Biochemist: A tryptophan on one of the target's strands is the landmark of this site. The target is a gustavus-like protein from Neoheterodontei, possibly just one domain of it: MGNCSNIAVPDVNSSKPRWTHAVQFRDEFLRDKISAFSLGFRPINNNTVELVGSETNKIDGARWSRGFSSGRHVIEFIYPVHLRTEGARVGLGTKCTILGGNDVTNIVGGQGSLAVDLVTKKVIQNNKVVARFPRNKVLPDWFFMYLDIDNGTMQFGSDTEFFGTAFSGVMPTDEPLYPIVTGSKKGAIISIVYRGKGKDIEGPLRKNRSRKISNLANSLTSDSKSYKLALMR

The starting design is a 77-residue helical minibinder: SDEEVVDFLERMLERMRRGEDAYAAFKSLFEVYQKVKGKEAIKRMIKILEEFLKEYGNNLEAAYYAELFLALLKAKS

A model of the two together, with the target as the first chain:
């Protein structure tokens, strides 16, 4: 099976789901925001919170305003690796999911929720460890969650690498699932960005088929080219 | 050096004004902005981004990442 680990695989993007190639940032997503947070987070803008701490919580959390009941979605997290300490998680919960507390048992990953702990590399659903992810890697500072509610998968990648599947199975609830981040490092600045809905890319396209596939964006966004590296490196 | 990062930011934003991809540009900026240590360089980068936002705020993705970096730079200062 090894393709989820993507080590020693010749084509880095060969196991990445095809639907992730037809997603783009759009105007309708700018009204979404982080709309709920525990006492230790303060909003900086619609997508970004700063952990300032509180007397009440050791771990704080923030929830995105849009819950998903179906479909395929790409959510970007900007969570610098050096700011990931105890209880640093990204996941999915409901409006009832506790956002902050004094230990990891009552934040996202608990009842009715599903999360990846970015430090311990445990996948936690309903307070049980259901998997480990990613085993021999660290998710980079900027990464995507590829969420397929219909098929019950939660996968992760970046602009240069597909990290594989963190969860596959029955989602923790039938209620709408909201992206949630948690953390404990004071000074942490964490962002959630909704990148868009996924759609299936039709099979091999011929130019004479008149299909509106964003094949240029498709191929370019899946390539790990960075012309900016030539400017700095 | 701090000056090299400031120069990179200016060149990056100019290329974006000409239509280059905002995501790739700011992703590259993210890799180097953390190395900036001087308070004067941070102030310059903040000013550059604020001026960019006044002029270029209709590009929704570019505006988003510029605002993100303003927050990051202000937290460093």
């Amino acid at each position: 099976m090894g393709n989820c680990s993507n080590i020693a695989v010749p084509d880095v993007n060969s196991s990445k789901p095809r639907w992730t190639h037809a997603v783009q940032f759009r105007d309708e997503f700018l009204r979404d925001k982080i709309s709920a947070f525990s006492l230790g987070f303060r909003p900086i803008n619609n997508n970004t919170v700063e952990l300032v701490g509180s007397e009440t919580n050791k771990i704080d959390g923030a929830r995105w305003s849009r819950g998903f009941s179906s479909g395929r979605h790409v959510i970007e997290f900007i969570y610098p690796v050096h700011l990931r300490t105890e209880g640093a998680r990204v996941g999915l919960g409901t409006k009832c999911t506790i956002l902050g507390g004094n230990d990891v048992t009552n934040i996202v990953g608990g009842q009715g929720s599903l999360a990846v702990d970015l430090v311990t590399k445990k996948v936690i659903q309903n307070n049980k460890v259901v998997a480990r992810f990613p085993r021999n890697k660290v998710l980079p500072d900027w990464f995507f969650m590829y969420l397929d509610i219909d098929n019950g998968t939660m996968q992760f990648g970046s602009d240069t690498e597909f990290f594989g599947t963190a969860f596959s199975g029955v989602m923790p609830t039938d209620e709408p699932l909201y992206p949630i981040v948690t953390g404990s490092k004071k000074g942490a600045i964490i962002s959630i960005v909704y990148r868009g809905k996924g759609k299936d890319i039709e099979g091999p396209l011929r130019k004479n088929r008149s299909r509106k596939i964003s094949n240029l964006a498709n191929s370019l966004t899946s390539d790990s080219k960075s012309y900016k590296l030539a400017l700095m490196r | 050096s701090d000056e090299e990062v400031v120069d990179f930011l200016e060149r990056m934003l100019e290329r974006m004004r000409r239509g280059e991809d905002a995501y790739a540009a700011f992703k590259s900026l993210f890799e180097v902005y953390q190395k900036v240590k001087g308070k004067e360089a941070i102030k310059r980068m903040i000013k550059i981004l604020e001026e960019f936002l006044k002029e270029y705020g209709n590009n929704l993705e570019a505006a988003y990442y510029a605002e993100l970096f303003l927050a990051l730079l202000k937290a460093k200062s």

Structural biologist: All structures and outcomes here come from prediction, and real binding may differ. That tryptophan is the target's W142, which the binder meets with helices 2 and 4. Each candidate carries one substitution and is compared with the parent, the best design so far.

Biochemist: What does A24T do in helix 2?

Structural biologist: Predicted binding is unchanged. Alanine only grazes the target's Y227, and threonine finds no steady partner. The pose shifts, trading some contacts for others, and the parent stays.

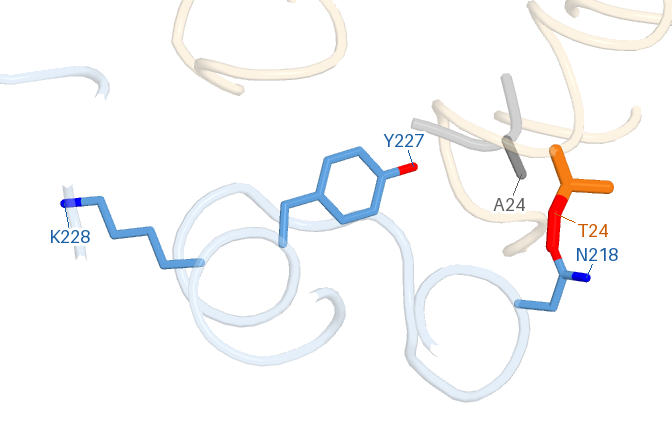
A24T near the target's Y227 and K228, with the old side chain gray, the new one orange and target residues blue. The close-ups each come from a single predicted structure, whose polar contacts are dashed; the description keeps to bonds found in a majority of the models.

Biochemist: And Y65D, in helix 4?

Structural biologist: It underperforms in silico. Tyrosine rests against the target's W142 and hydrogen-bonds to its E76 and R195. Aspartate keeps only a salt bridge to R195, which probably cannot replace the ring's packing.

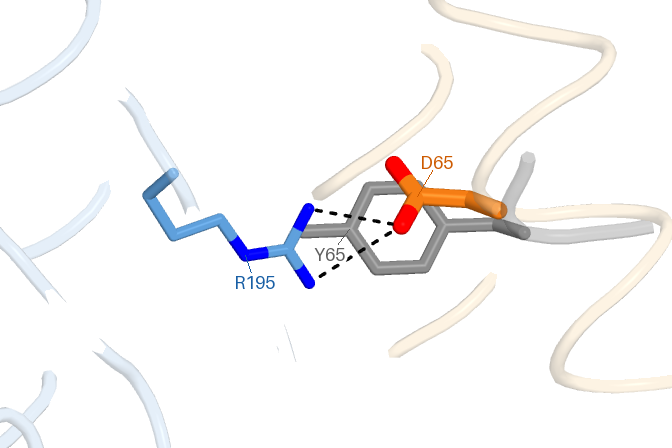
Y65D beside the target's R195, with the old binder laid onto the new pose.

Biochemist: How does K27Q fare in helix 2?

Structural biologist: It is predicted to be severely damaging. Lysine lies along the target's W142 and forms a salt bridge with its D159. With neutral glutamine, no reliable binding mode emerges, suggesting that the charge matters.

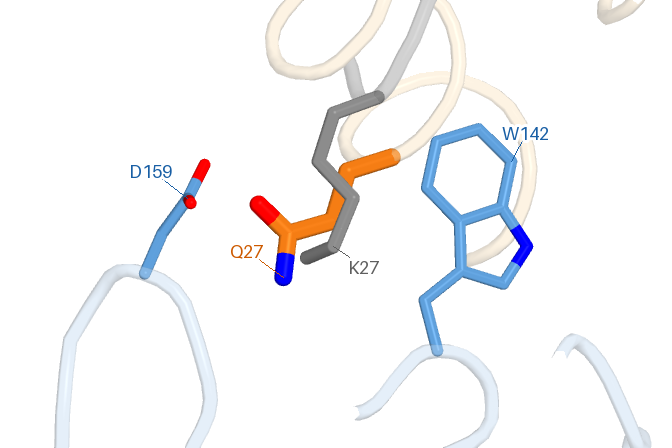
K27Q with the target's W142 and D159.

Biochemist: What about A71R, in helix 4?

Structural biologist: Predicted binding is sharply reduced. Alanine sits against the target's I44, whereas the arginine candidate cannot be placed with confidence. A long, charged side chain probably doesn't fit that nonpolar spot.

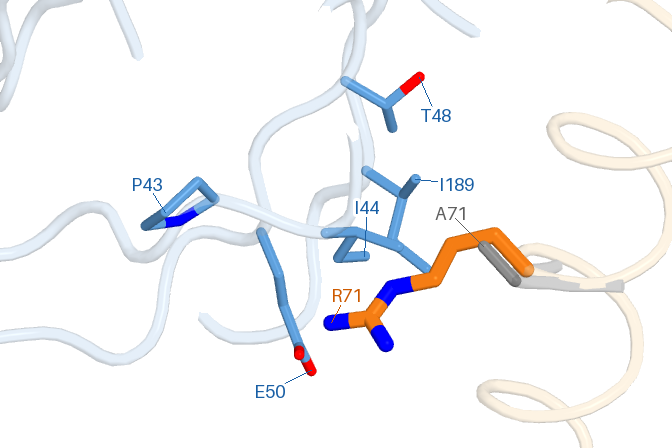
A71R laid onto the earlier design's pose, near the target's I44, T48, E50 and I189.

Biochemist: What happens with K27V?

Structural biologist: This candidate underperforms badly in silico, again without a dependable pose. Valine is nonpolar like lysine's stem, but it shares glutamine's inability to form a salt bridge with the target's D159.

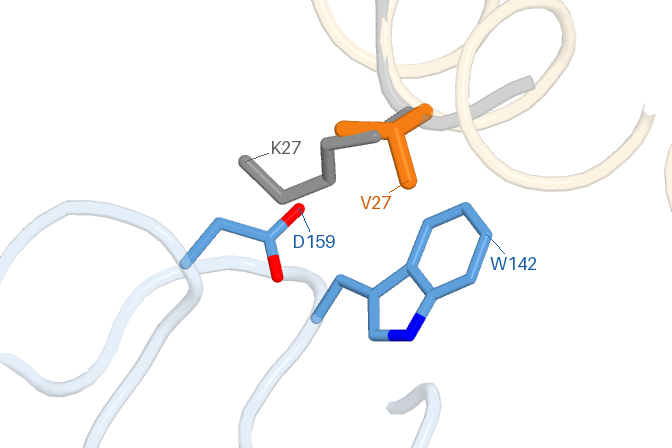
K27V beside the target's W142 and D159.

Biochemist: And L68I, in helix 4?

Structural biologist: It outperforms the parent in silico and is carried forward. Leucine only brushes the target's N45, T48, I78 and S191, while isoleucine settles against T48. As the pose shifts, the binder's Q34 and E67 gain hydrogen bonds to the target's H82 and N45, respectively. Branching nearer the backbone may seat the helix better.

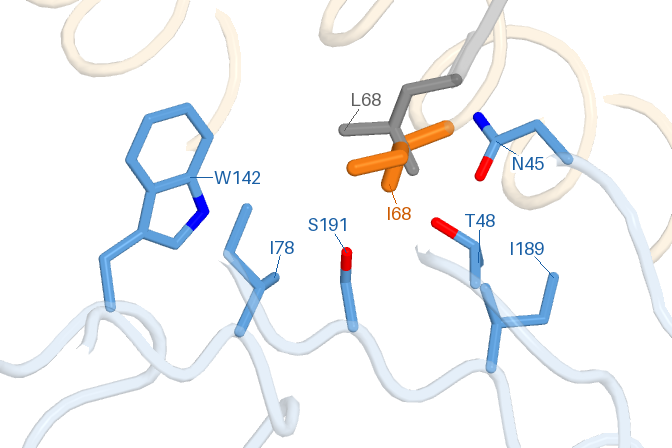
L68I among the target's N45, T48, I78 and S191.

Biochemist: What comes of E61D, on the same helix?

Structural biologist: Predicted binding is reduced. Glutamate touches the target's F29 and pairs with its R195. The shorter aspartate loses both and lies near the target's D27, where like charges probably repel.

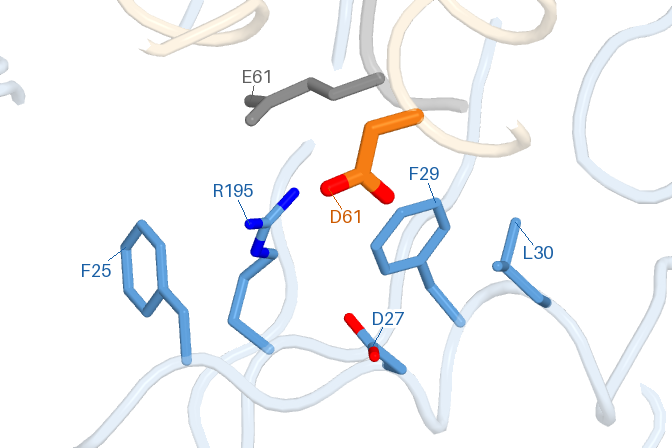
E61D with the target's D27, F29 and R195.

Biochemist: Next door, what does L60Y do?

Structural biologist: It is predicted to be damaging. Leucine skims the target's F29 and L30. Tyrosine does press against L30, but the binder's Y64 loses that residue and its E61 loses the target's F29. The larger ring may displace its neighbours.

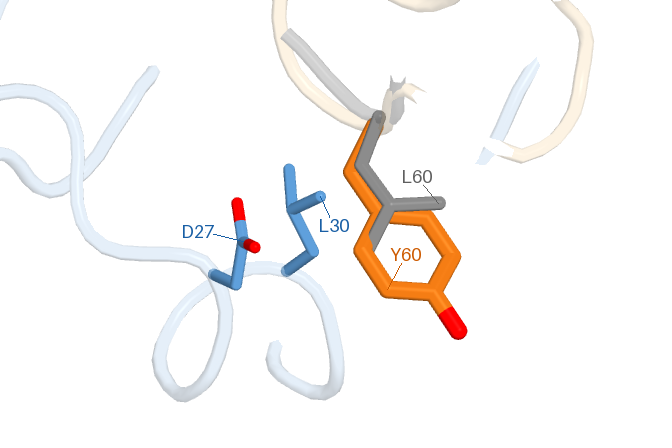
L60Y near the target's D27 and L30, with the old binder laid onto the new pose.

Biochemist: How about K27R?

Structural biologist: That is predicted to be tolerated, and the parent keeps lysine. Arginine preserves both the contact with the target's W142 and the salt bridge to its D159. Together with the glutamine and valine results, this points to a need for a long, positive side chain.

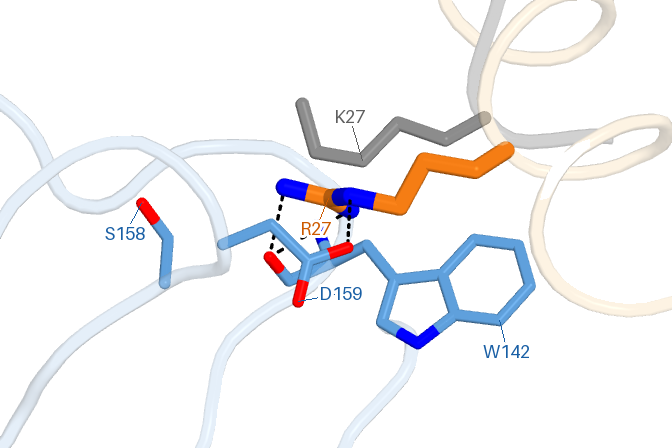
K27R with the target's W142, S158 and D159.

Biochemist: And L60V?

Structural biologist: Predicted binding stays about the same. Like leucine, valine makes only glancing contact with the target's L30. This position seems to accept a smaller side chain more readily than a larger one.

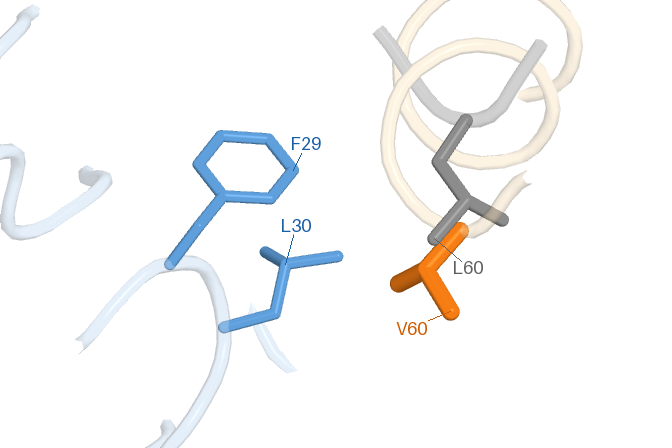
L60V beside the target's F29 and L30.

Biochemist: What does E20Y do in the loop before helix 2?

Structural biologist: It performs on a par with the parent in silico. The glutamate touches the target's Y227 in the starting design but has no lasting contact in this parent, and tyrosine makes none either.

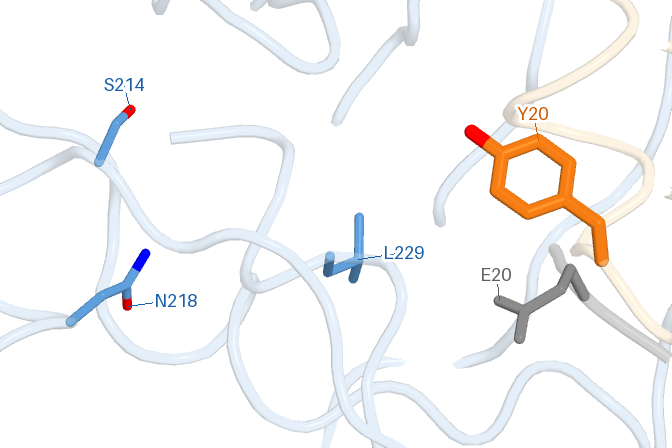
E20Y with the target's S214, N218 and L229.

Biochemist: What about F26Y, in helix 2?

Structural biologist: Predicted binding is reduced. Either ring contacts the target's W142, but the pose moves and the binder's K27 loses its salt bridge to the target's D159. That loss may be the cost, though the contacts don't show how the added hydroxyl causes it.

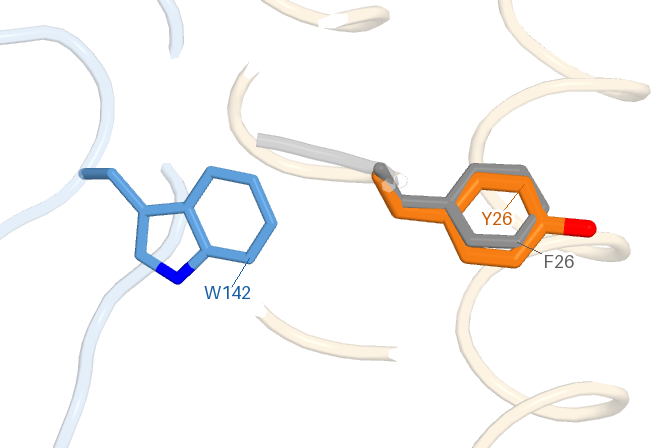
F26Y beside the target's W142, with the old binder laid onto the new pose.

Biochemist: And Y64S, in helix 4?

Structural biologist: The candidate underperforms in silico. Tyrosine spans the target's F29, L30, N47 and V193 and hydrogen-bonds to its S191. Serine scarcely reaches the target's N45 and N47, presumably leaving that broad surface uncovered.

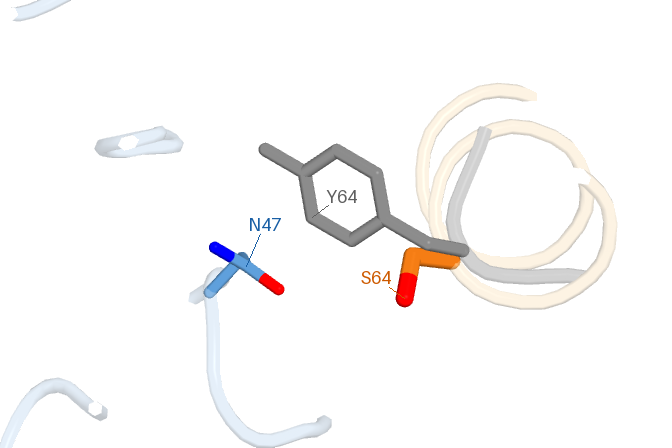
Y64S near the target's N47, with the old binder laid onto the new pose.

Biochemist: How does E20M compare?

Structural biologist: It is predicted to be tolerated, with no reason to replace the parent. Methionine, like glutamate and tyrosine, holds no steady contact, so this loop position appears to contribute little.

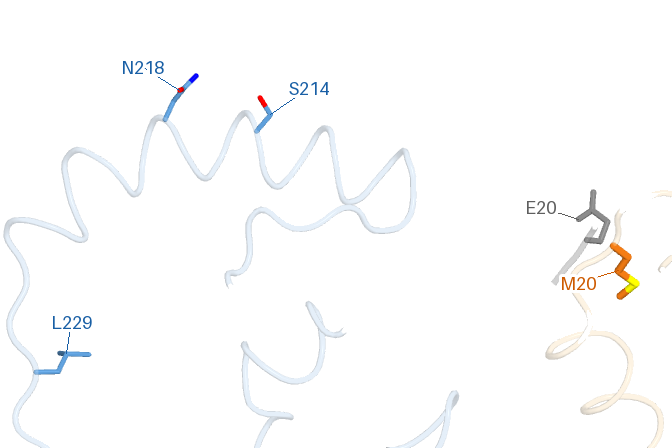
E20M with the target's S214, N218 and L229.

Biochemist: What follows from reversing a charge with E61K?

Structural biologist: Predicted binding is improved, making this the new parent. Lysine gives up glutamate's contacts with the target's F29 and R195 and forms a salt bridge with its D27. The binder's Y33 also gains a hydrogen bond to the target's H82. The nearby D27 plausibly explains both lysine's gain and aspartate's loss.

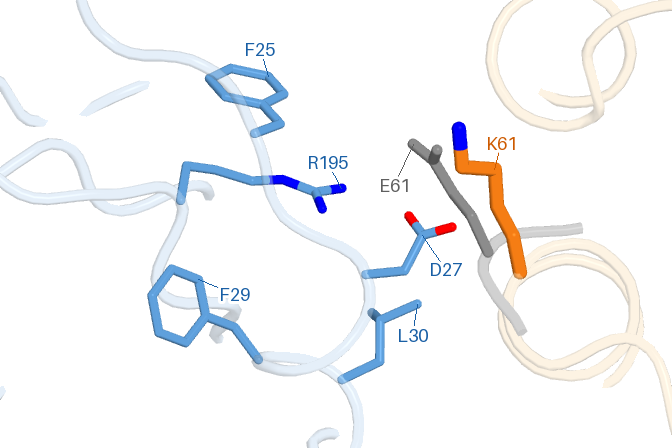
E61K among the target's D27, F29, L30 and R195.

Biochemist: And A71L?

Structural biologist: It is predicted to be highly damaging. Alanine now touches the target's I44 and I189, and leucine keeps only I44. The binder's K27, Y33 and I68 also lose their links to the target's D159, H82 and T48, respectively. Since both arginine and leucine do so poorly, size is the likely problem.

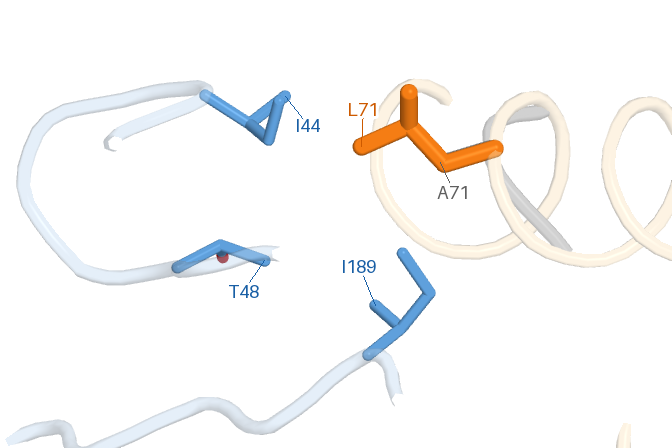
A71L near the target's I44, T48 and I189, with the old binder laid onto the new pose.

Biochemist: What does I68R do?

Structural biologist: Predicted binding is greatly reduced. Arginine trades isoleucine's contact with the target's T48 for a salt bridge to E76, packing against I78 and a hydrogen bond to S191. Meanwhile, the binder's Y33 and Q34 let go of the target's H82. The new contacts may not repay the cost of fitting a bulky, charged group here.

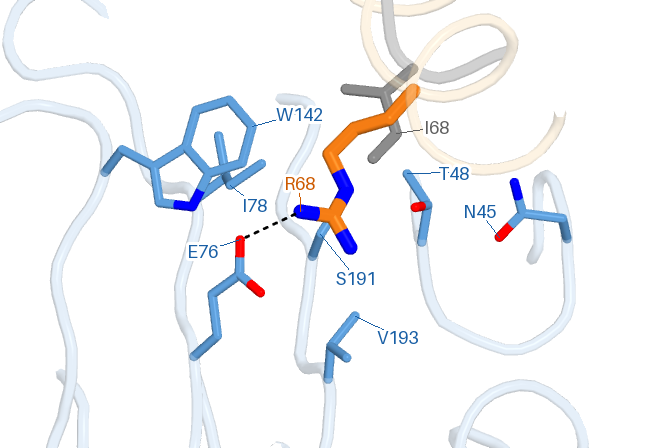
I68R among the target's T48, E76, I78 and S191.

Biochemist: And Y23R, in helix 2?

Structural biologist: It is predicted to be advantageous and is kept. Tyrosine leans on the target's W142 and hydrogen-bonds to its D159. Arginine retains the W142 contact and forms salt bridges with both E76 and D159, which apparently outweigh the like charge of the target's R195 nearby.

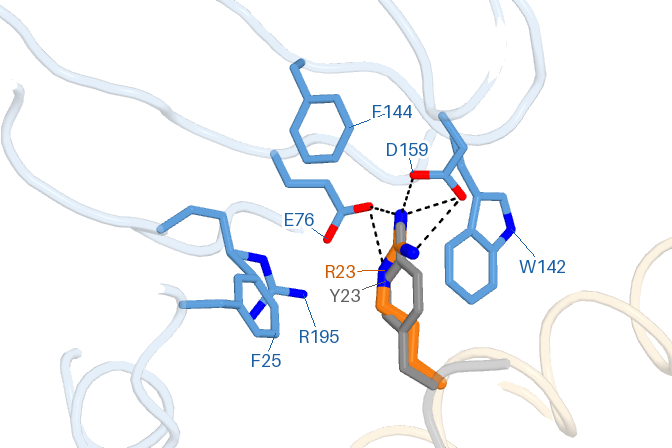
Y23R with the target's E76, W142, D159 and R195.

Biochemist: Which design comes out best overall?

Structural biologist: The one combining L68I, E61K and Y23R. It far outperforms the start in silico, with a confidently predicted interface: SDEEVVDFLERMLERMRRGEDARAAFKSLFEVYQKVKGKEAIKRMIKILEEFLKEYGNNLKAAYYAEIFLALLKAKS

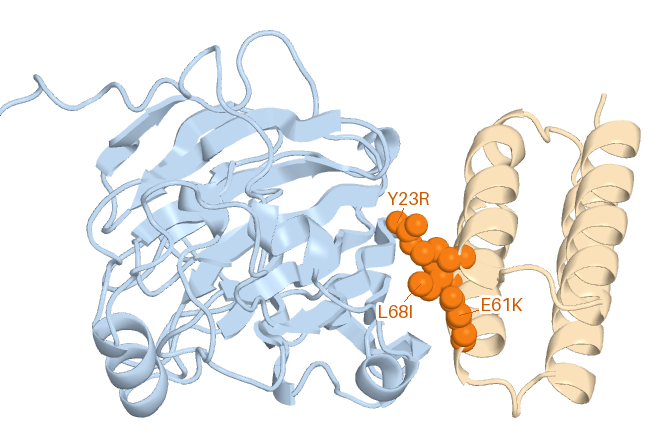
The final complex, with the target pale blue, the binder pale orange and the side chains that differ from the start as orange spheres.

Biochemist: So what does this target want from a binder?

Structural biologist: The predictions favor long, positive side chains facing its acidic residues. The binder's R23 pairs with the target's E76 and D159, and lysine or arginine at binder position 27 also serves D159. Lysine suits position 61, beside the target's D27, although in the final model it packs there without a salt bridge.

They also favor aromatic cover. The binder's Y65 and F30 lie against the target's W142, and its Y64 covers the target's L30, N47 and V193. Binder position 68 does best with isoleucine against the target's T48, and position 71 with alanine against its I44 and I189. The binder's Y33 and Q34 hydrogen-bond to the target's H82, though neither is varied directly.

On the binder, the predictions argue against a neutral residue at 27, aspartate at 61, small replacements for the tyrosines at 64 and 65, tyrosine at 26 or 60, arginine at 68 and added bulk at 71.